Side-chain edits in a nanobody against a molybdopterin synthase subunit

The target is the molybdopterin synthase sulfur carrier subunit from Planctomycetota.

Target sequence: MSDVRNIVRVQLFAAARDIAGREVVELEIVRPTEIATLRKQLLEMVPGLQPLANALLWAVNNEYVRDDRVVGPSDAVACFPPVSGG

Starting nanobody, numbered sequentially along the chain: QVQLVESGGGLVQAGGSLRLSCAASGNLYPIRITGWYRQTPGSQRELVATIVSVGNSYAGNTNYVDSVKGRFTISGDNAKNTVYLQMSSLKPEDTAVYYCNLLELDIGSGGEYDYWGQGTQVTVSS

The two are predicted to dock like this:
């Protein structure tokens, strides 16, 4: 029960991936968690993203989401900047 | 796989308006960032505006370079897979080749697919 680790895999794209140096960041959660909290966890794990923090966008299961969207380990989560080309 | 066709460019007097279109063909991934860029001879391409689409909706997230804010509007039509740039109050310094760029993001594979159109000339006479 309490030994099961709940991991949200955040797929990073474009400048977010380049800054993090990896395509995926795994964030541990203890219960379903809001995007706002995951954003804070991501920035703690990858401080280099701080300058982009307010510009980063989030999608869950191919749906654009706001900070109050709750996610769990089975959700497909993406984080990316709003700029193309480049 | 994906082709982008720009249209709507041309010659216009200062103070005038033009509407550029960028039509995408093919099957598109749900997360898309479409941008308009412009370039004058001897310079690098400059970002003009971007719009983000997720699924069948626009996320409402648009961005503009400062020099066009209040004059240009980027918008989209999901049914036509087409993004528009409405340009108003045009100035001679807006003269450039305008390019459409599409960046598609695939959550499943982590793939990023980057496409450019051929460009459409906008000339603003004084």
């Amino acid at each position: 029960m309490s030994d099961v680790r709940n991991i949200v895999r955040v797929q990073l794209f474009a400048a977010a991936r380049d800054i993090a140096g990896r395509e995926v960041v795994e964030l541990e959660i203890v219960r379903p968690t809001e995007i706002a909290t995951l954003r804070k966890q991501l920035l703690e794990m990858v401080p280099g993203l701080q300058p982009l923090a307010n510009a980063l966008l989030w999608a869950v299961n191919n749906e654009y989401v706001r900070d109050d969207r709750v996610v769990g380990p089975s959700d497909a989560v993406a984080c990316f900047p709003p700029v193309s080309g480049g | 796989q994906v082709q982008l066709v720009e249209s709507g460019g041309g010659l216009v007097q200062a103070g005038g308006s033009l509407r550029l279109s960028c039509a995408a063909s093919g099957n598109l991934y749900p997360i898309r960032i479409t941008g308009w860029y412009r370039q004058t001879p001897g310079s690098q391409r400059e970002l003009v505006a971007t719009i983000v689409s997720v699924g069948n909706s626009y996320a409402g997230n648009t961005n503009y370079v400062d020099s066009v804010k209040g004059r240009f509007t980027i918008s989209g039509d999901n049914a036509k897979n087409t993004v528009y740039l409405q340009m108003s109050s045009l100035k001679p310094e807006d003269t450039a080749v305008y390019y459409c760029n599409l960046l598609e993001l695939d959550i499943g594979s982590g793939g990023e697919y980057d496409y450019w159109g051929q460009g459409t000339q906008v000339t603003v006479s004084s």

Every structure and binding outcome described here is a computed prediction, not a measurement.

1. The first mutant changes the binder's Ile107 to Trp, in CDR3, and is predicted to be damaging. In the starting design, which serves as the parent, isoleucine rests against the target's Ala78. Tryptophan keeps that contact and spreads over the target's Phe13, Ala59, Val60, Asn61 and Ala76. Touching more surface need not mean fitting better, and the rigid indole may be too bulky to sit comfortably here. The parent keeps Ile107.

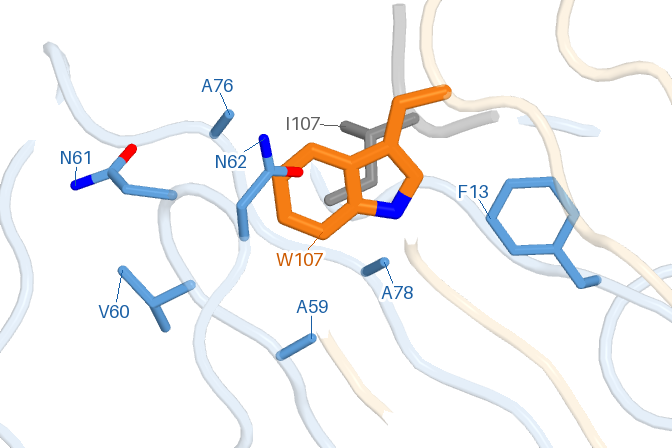
Ile107 to Trp, with the old side chain in gray, the new one in orange, and target residues including Phe13, Ala59, Ala76 and Ala78 in blue. These views use one predicted model apiece and draw its polar contacts as dashes; only those that persist from model to model count as bonds in the text.

2. Changing Leu103 to Val in CDR3 is predicted to be tolerated, with no real gain or loss. Both side chains lie against Ser84, in a loop near the target's C terminus. Valine is a carbon shorter but still reaches, which suggests that this contact does not need leucine's full length. The edit is not carried forward.

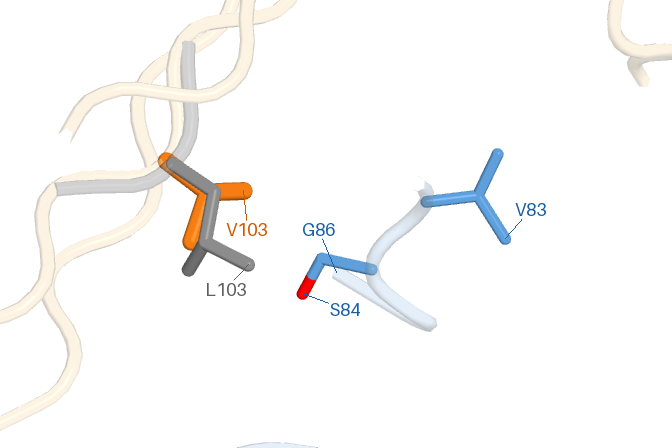
Leu103 to Val, beside the target's Val83, Ser84 and Gly86.

3. The CDR3 edit Glu112 to Tyr is predicted to be severely damaging. In the parent, glutamate sits against the target's Phe13 and Ala14, hydrogen bonds to the backbone of Ala14 and forms a salt bridge with Arg17 on a target helix. The mutant cannot be placed reliably on the target, so its contacts are unknown. A likely explanation is that a neutral aromatic ring cannot replace a carboxylate that serves both a backbone amide and a positive charge. Glu112 stays.

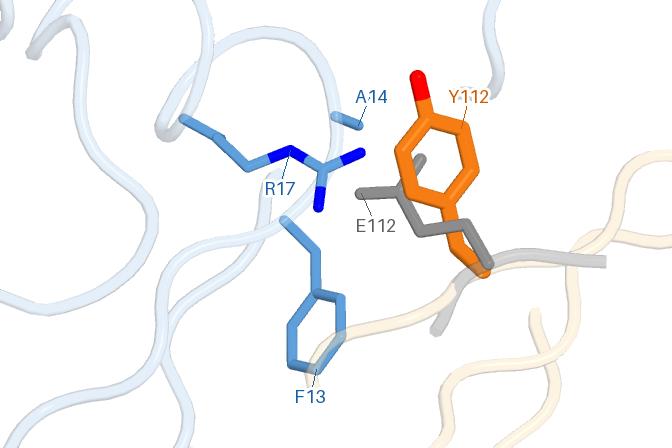
Glu112 to Tyr, with the target's Phe13, Ala14 and Arg17.

4. This mutant combines Ile33 to Tyr in CDR1 with Ile107 to Arg in CDR3, a pair predicted to be highly damaging. Ile33 normally nestles against the target's Phe80, Pro82 and Val83, while Ile107 meets the target's Ala78. No dependable complex emerges for the mutant. Both edits put larger, more polar groups against nonpolar surface, so either or both could be responsible, and neither is kept.

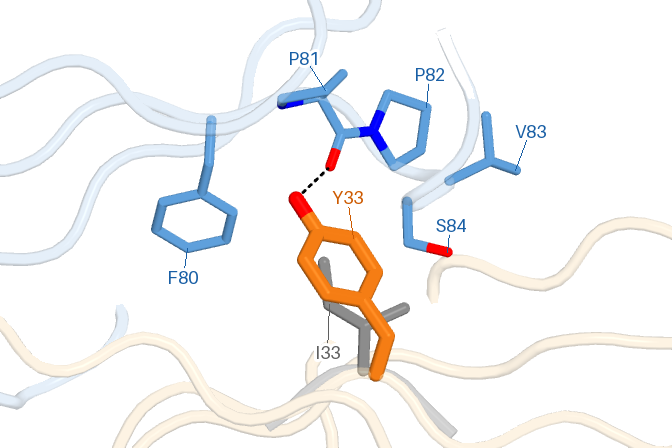
Ile33 to Tyr, alongside the target stretch from Phe80 to Ser84.

5. In CDR2, Val54 to Gln is predicted to be tolerated, leaving the design about level with the parent. Valine touches the target loop of Asn62, Glu63 and Tyr64. Glutamine gives up Asn62, keeps the others and hydrogen bonds to the backbone of Tyr64, which the binder's Ile31 now also reaches. A polar group must shed water to bond at an interface, and that cost may cancel the gain. The parent is unchanged.

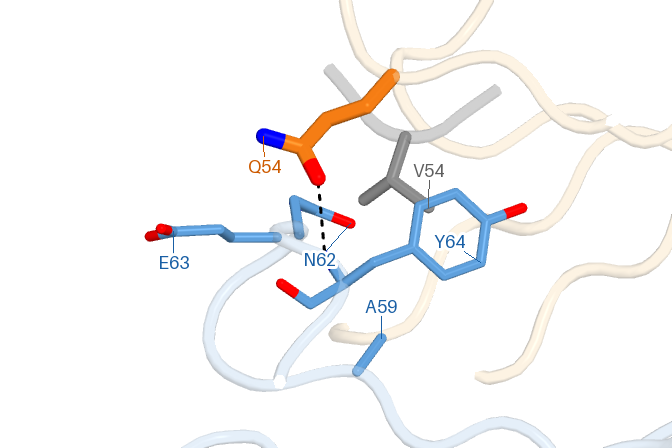
Val54 to Gln, near the target's Ala59, Asn62, Glu63 and Tyr64.

6. Next comes Gly108 to Leu in CDR3, which is predicted to be advantageous. Glycine has no lasting contact with the target, whereas leucine grazes the target's Gln11 and Ala76, and the binder's neighboring Ile107 gains contact with the target's Val77. Such light touches explain the result only in part. Replacing a flexible glycine may also steady the loop in a useful shape. This mutant becomes the parent.

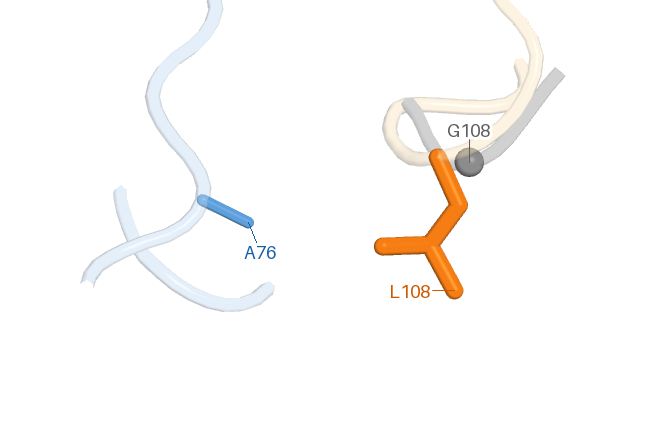
Gly108 to Leu, with the target's Ala76.

7. Made together, Val54 to Trp in CDR2 and Ile107 to Val in CDR3 are predicted to be advantageous. Trp54 keeps the target's Glu63 and Tyr64, leaves Asn62 and extends to Ala59 and Phe80, while the binder's Val52 loses touch with Phe80. Val107 covers the target's Ala76, Val77 and Ala78, as isoleucine does in the parent, and also meets Asn62, hydrogen bonding to it through its own backbone. That same target asparagine gains a contact from the binder's Ile31 and a hydrogen bond from the binder's Asp106. Plausibly the indole covers more nonpolar surface while the smaller valine lets CDR3 settle closer, but this mutant cannot separate the effects. Both edits pass into the parent.

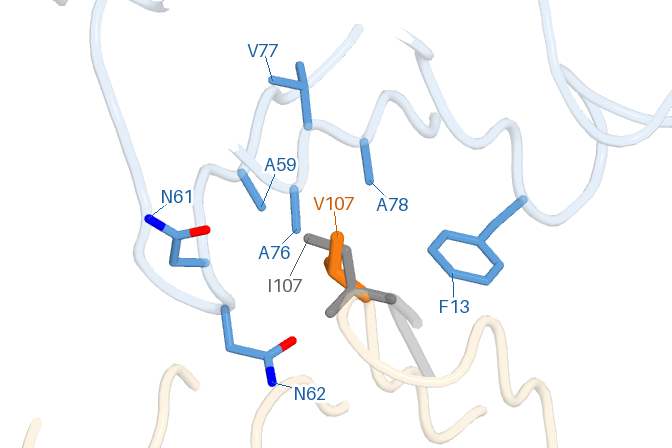
Ile107 to Val, among target residues including Asn62, Ala76, Val77 and Ala78.

8. Reverting the binder's Trp54 to Val, with Val107 left in place, is predicted to be damaging. Valine still touches the target's Glu63 and Tyr64 but falls short of Ala59 and Phe80. The binder's Ile31, Val52 and Tyr58 pick up the target's Ala59, Phe80 and Tyr64, respectively. However, Ile31 and Asp106 lose their links to the target's Asn62, and the binder's Thr50 loses its hydrogen bond to the target's Pro82 backbone. The reversion isolates a contribution from tryptophan, probably because its broad ring spans a patch that valine cannot. The parent retains Trp54.

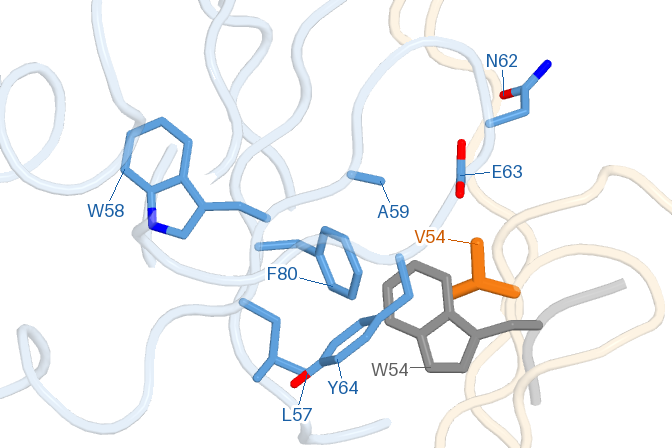
Trp54 to Val, with target residues including Ala59, Glu63, Tyr64 and Phe80.

9. Pairing Ile33 to Glu in CDR1 with Glu112 to Thr in CDR3 is predicted to be severely damaging, and no trustworthy binding arrangement results. The first edit would push a charge against the target's nonpolar Phe80, Pro82 and Val83. The second removes the charge that pairs with the target's Arg17 and shortens the side chain that reaches the Ala14 backbone. Either could account for the loss, and both are dropped.

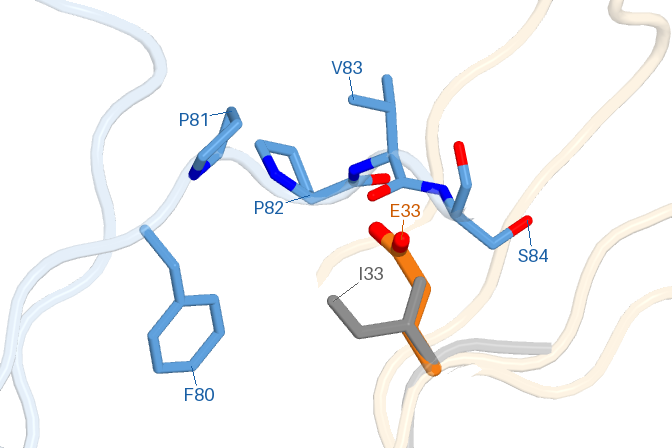
Ile33 to Glu, overlaid on the parent's pose, with the target's Phe80 through Ser84.

10. A mutant carrying Ile33 to Tyr in CDR1 and Asn101 to Phe in CDR3 is predicted to be strongly damaging. The original residues address the same stretch of the target, with Ile33 against Phe80, Pro82 and Val83, and Asn101 hydrogen bonded to Ser84. The mutant's placement is too uncertain to read. Phenylalanine's side chain cannot make that hydrogen bond, and the added rings may crowd this stretch. Tyr33 has not been tried alone, so its share is unknown. The parent stands.

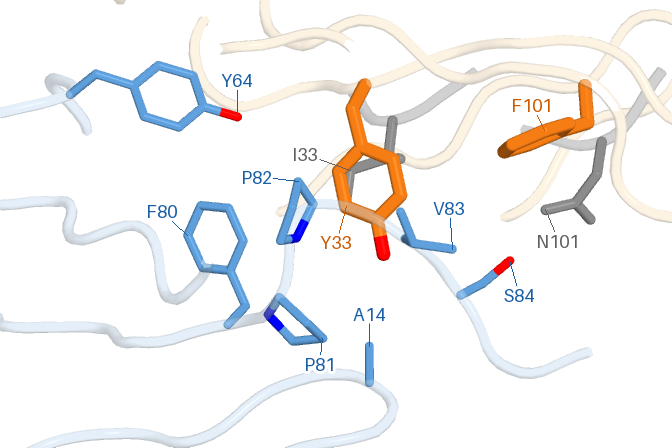
Ile33 to Tyr and Asn101 to Phe, with target residues including Phe80, Pro82, Val83 and Ser84.

11. Within CDR3, Leu105 to Gly plus Glu112 to Trp is predicted to be very damaging. Leu105 lies against the rings of the target's Phe13 and Phe80, and Glu112 supplies the polar links to the target's Ala14 and Arg17. With no reliable structure for the mutant, the explanation rests on chemistry: glycine removes a hydrophobic side chain and may loosen the loop, while tryptophan cannot form a salt bridge. The result fits a need for Glu112 without showing how much Leu105 matters by itself. Neither edit is adopted.

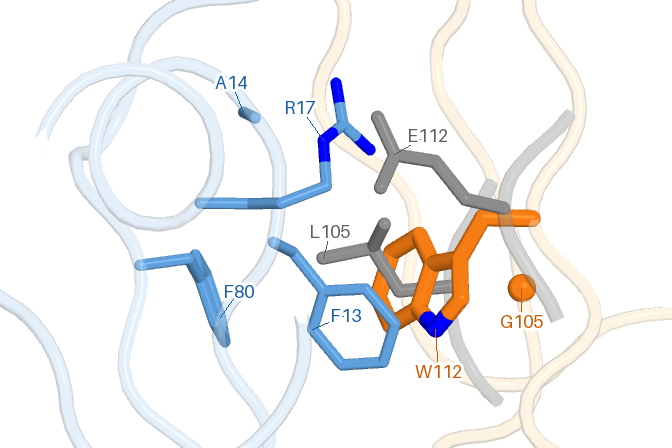
Leu105 to Gly and Glu112 to Trp, overlaid on the parent's pose, with the target's Phe13, Ala14, Arg17 and Phe80.

12. The adjacent CDR3 edits Gly110 to Arg and Gly111 to Ala are predicted to be advantageous. Gly110 only brushes the target's Gln11 and Phe13. Arginine lies along Gln11, hydrogen bonds to it and forms a salt bridge with the target's Glu23, although it also approaches the like charge of the target's Arg9. Ala111 skims Phe13 much as glycine does. The new polar contacts offer the most visible explanation, but replacing the glycines may also stiffen the loop, so the credit belongs to the pair. This mutant is the new parent.

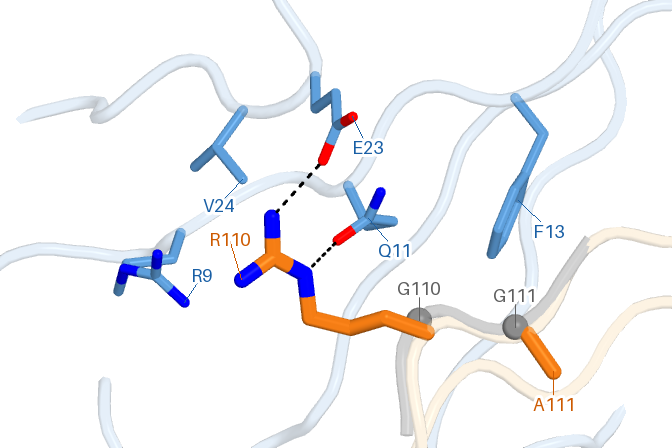
Gly110 to Arg and Gly111 to Ala, with the target's Arg9, Gln11, Phe13, Glu23 and Val24.

13. Asp106 to Asn, in CDR3, is predicted to be tolerated and makes little difference. Both residues hydrogen bond to the target's Asn62. They are similar in size and each offers an oxygen as acceptor, so the negative charge appears unnecessary for this contact. The parent keeps Asp106.

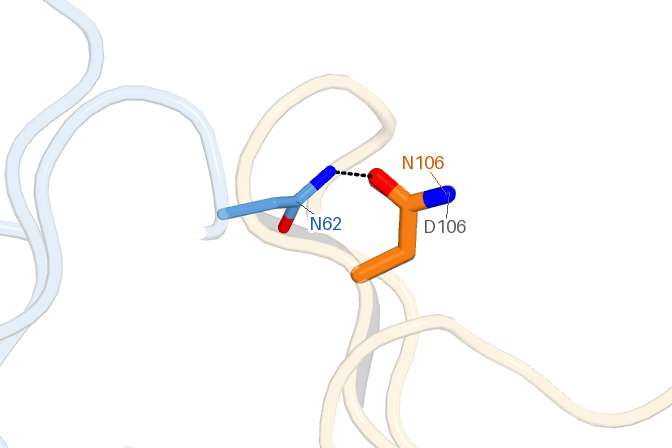
Asp106 to Asn, beside the target's Asn62.

14. When Ser53 to Arg in CDR2 accompanies Asp106 to Asn in CDR3, the combination is predicted to be tolerated, roughly matching the parent. Neither serine nor arginine at position 53 engages the target consistently, and Asn106 preserves the hydrogen bond to the target's Asn62. The binder's Thr50 loses contact with the target's Val83 at no evident cost. A long charged side chain seems to add little when it finds no partner, and neither edit is retained.

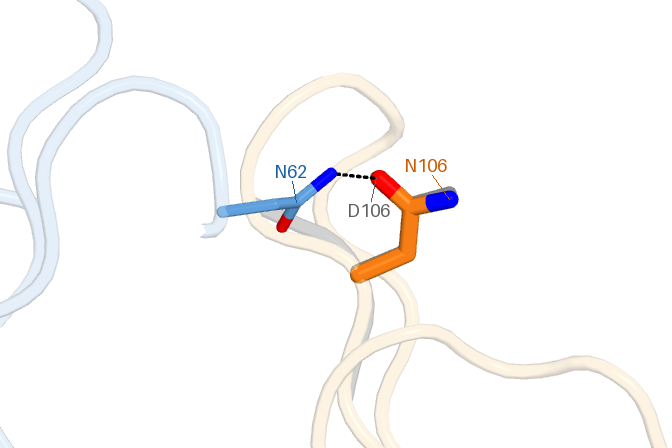
The Asp106 to Asn edit of this mutant, with the target's Asn62.

15. Changing Val107 to Tyr in CDR3 is predicted to be severely damaging. Valine fits against the target's Asn62, Ala76, Val77 and Ala78, with its backbone hydrogen bonded to Asn62, whereas the tyrosine mutant yields no credible complex. Together with the earlier tryptophan at this position, this suggests that a large ring keeps the loop from lying close to the target. Val107 remains.

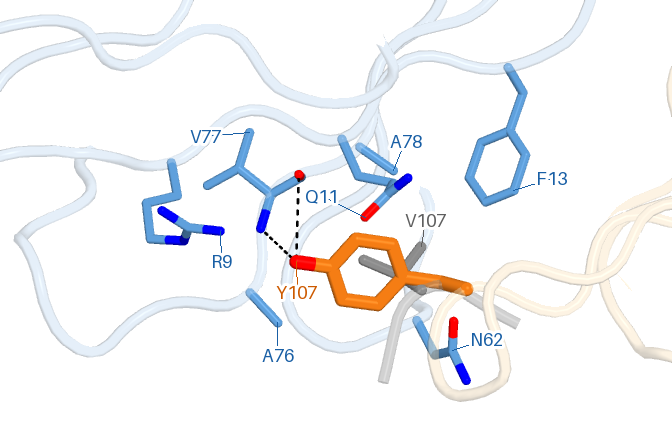
Val107 to Tyr, with target residues including Phe13, Asn62, Ala76, Val77 and Ala78.

16. Combining Asp106 to Asn with Asp114 to Val, both in CDR3, is predicted to be highly damaging. Asn106 still hydrogen bonds to the target's Asn62, which the binder's Leu108 now also touches. Asp114 has only a glancing contact with the target's Ser84, and valine has no persistent one. The larger losses lie elsewhere: Trp54 leaves the target's Ala59 and Phe80, and the binder's framework Asn61 leaves the target's Leu57. Because Asn106 alone is tolerated, suspicion falls on Val114, by itself or in combination. Its local contacts do not explain so large an effect, though the aspartate may help shape CDR3. The parent is kept.

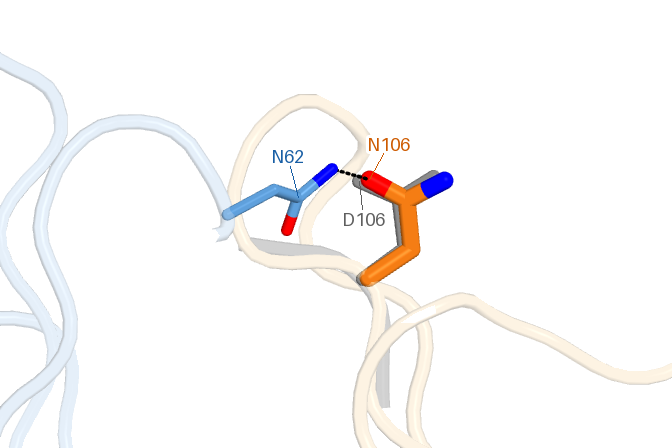
Asp106 to Asn in this mutant, shown with the target's Asn62.

The best design overall is mutant 12, which carries Val54 to Trp, Ile107 to Val, Gly108 to Leu, Gly110 to Arg and Gly111 to Ala. It is predicted to be far better than the starting design, and its interface is modelled with confidence.

Final sequence: QVQLVESGGGLVQAGGSLRLSCAASGNLYPIRITGWYRQTPGSQRELVATIVSWGNSYAGNTNYVDSVKGRFTISGDNAKNTVYLQMSSLKPEDTAVYYCNLLELDVLSRAEYDYWGQGTQVTVSS

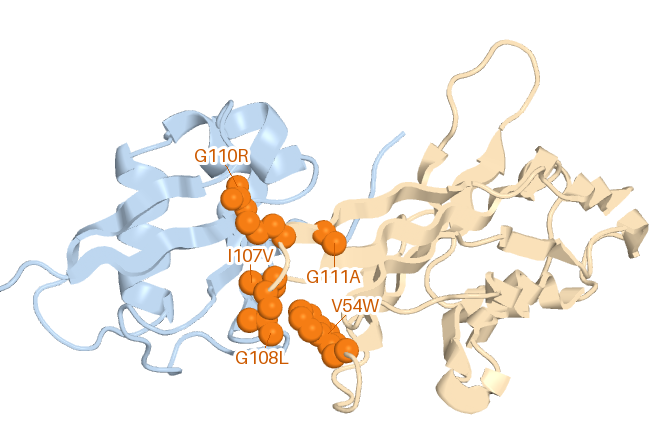
The whole final complex, with the target in pale blue, the binder in pale orange and the side chains that differ from the start as orange spheres.

Against this target, the predictions favor a binder that surrounds the target's Phe80 with nonpolar side chains, here Ile31, Ile33, Trp54 and Leu105. Size must suit the site. Binder position 54 benefits from a broad aromatic ring that reaches the target's Ala59 and Phe80, while position 107 suits a compact aliphatic residue against the target's Ala76 to Ala78. Leucine is favored over glycine at binder position 108, as is the pair of Arg110 and Ala111, with the arginine reaching the target's Gln11 and Glu23.

Around that center, the predictions favor keeping the binder's polar links: Glu112 to the target's Ala14 and Arg17, aspartate or asparagine at 106 to the target's Asn62, and, less certainly, Asn101 to the target's Ser84. Binder positions 53 and 103 accept the alternatives tried, without gain. The clearest things to avoid are an aromatic ring at 107 and the loss of glutamate at 112. Bulky or charged residues at 33, glycine at 105 and valine at 114 also look unfavorable, although that evidence comes only from paired edits.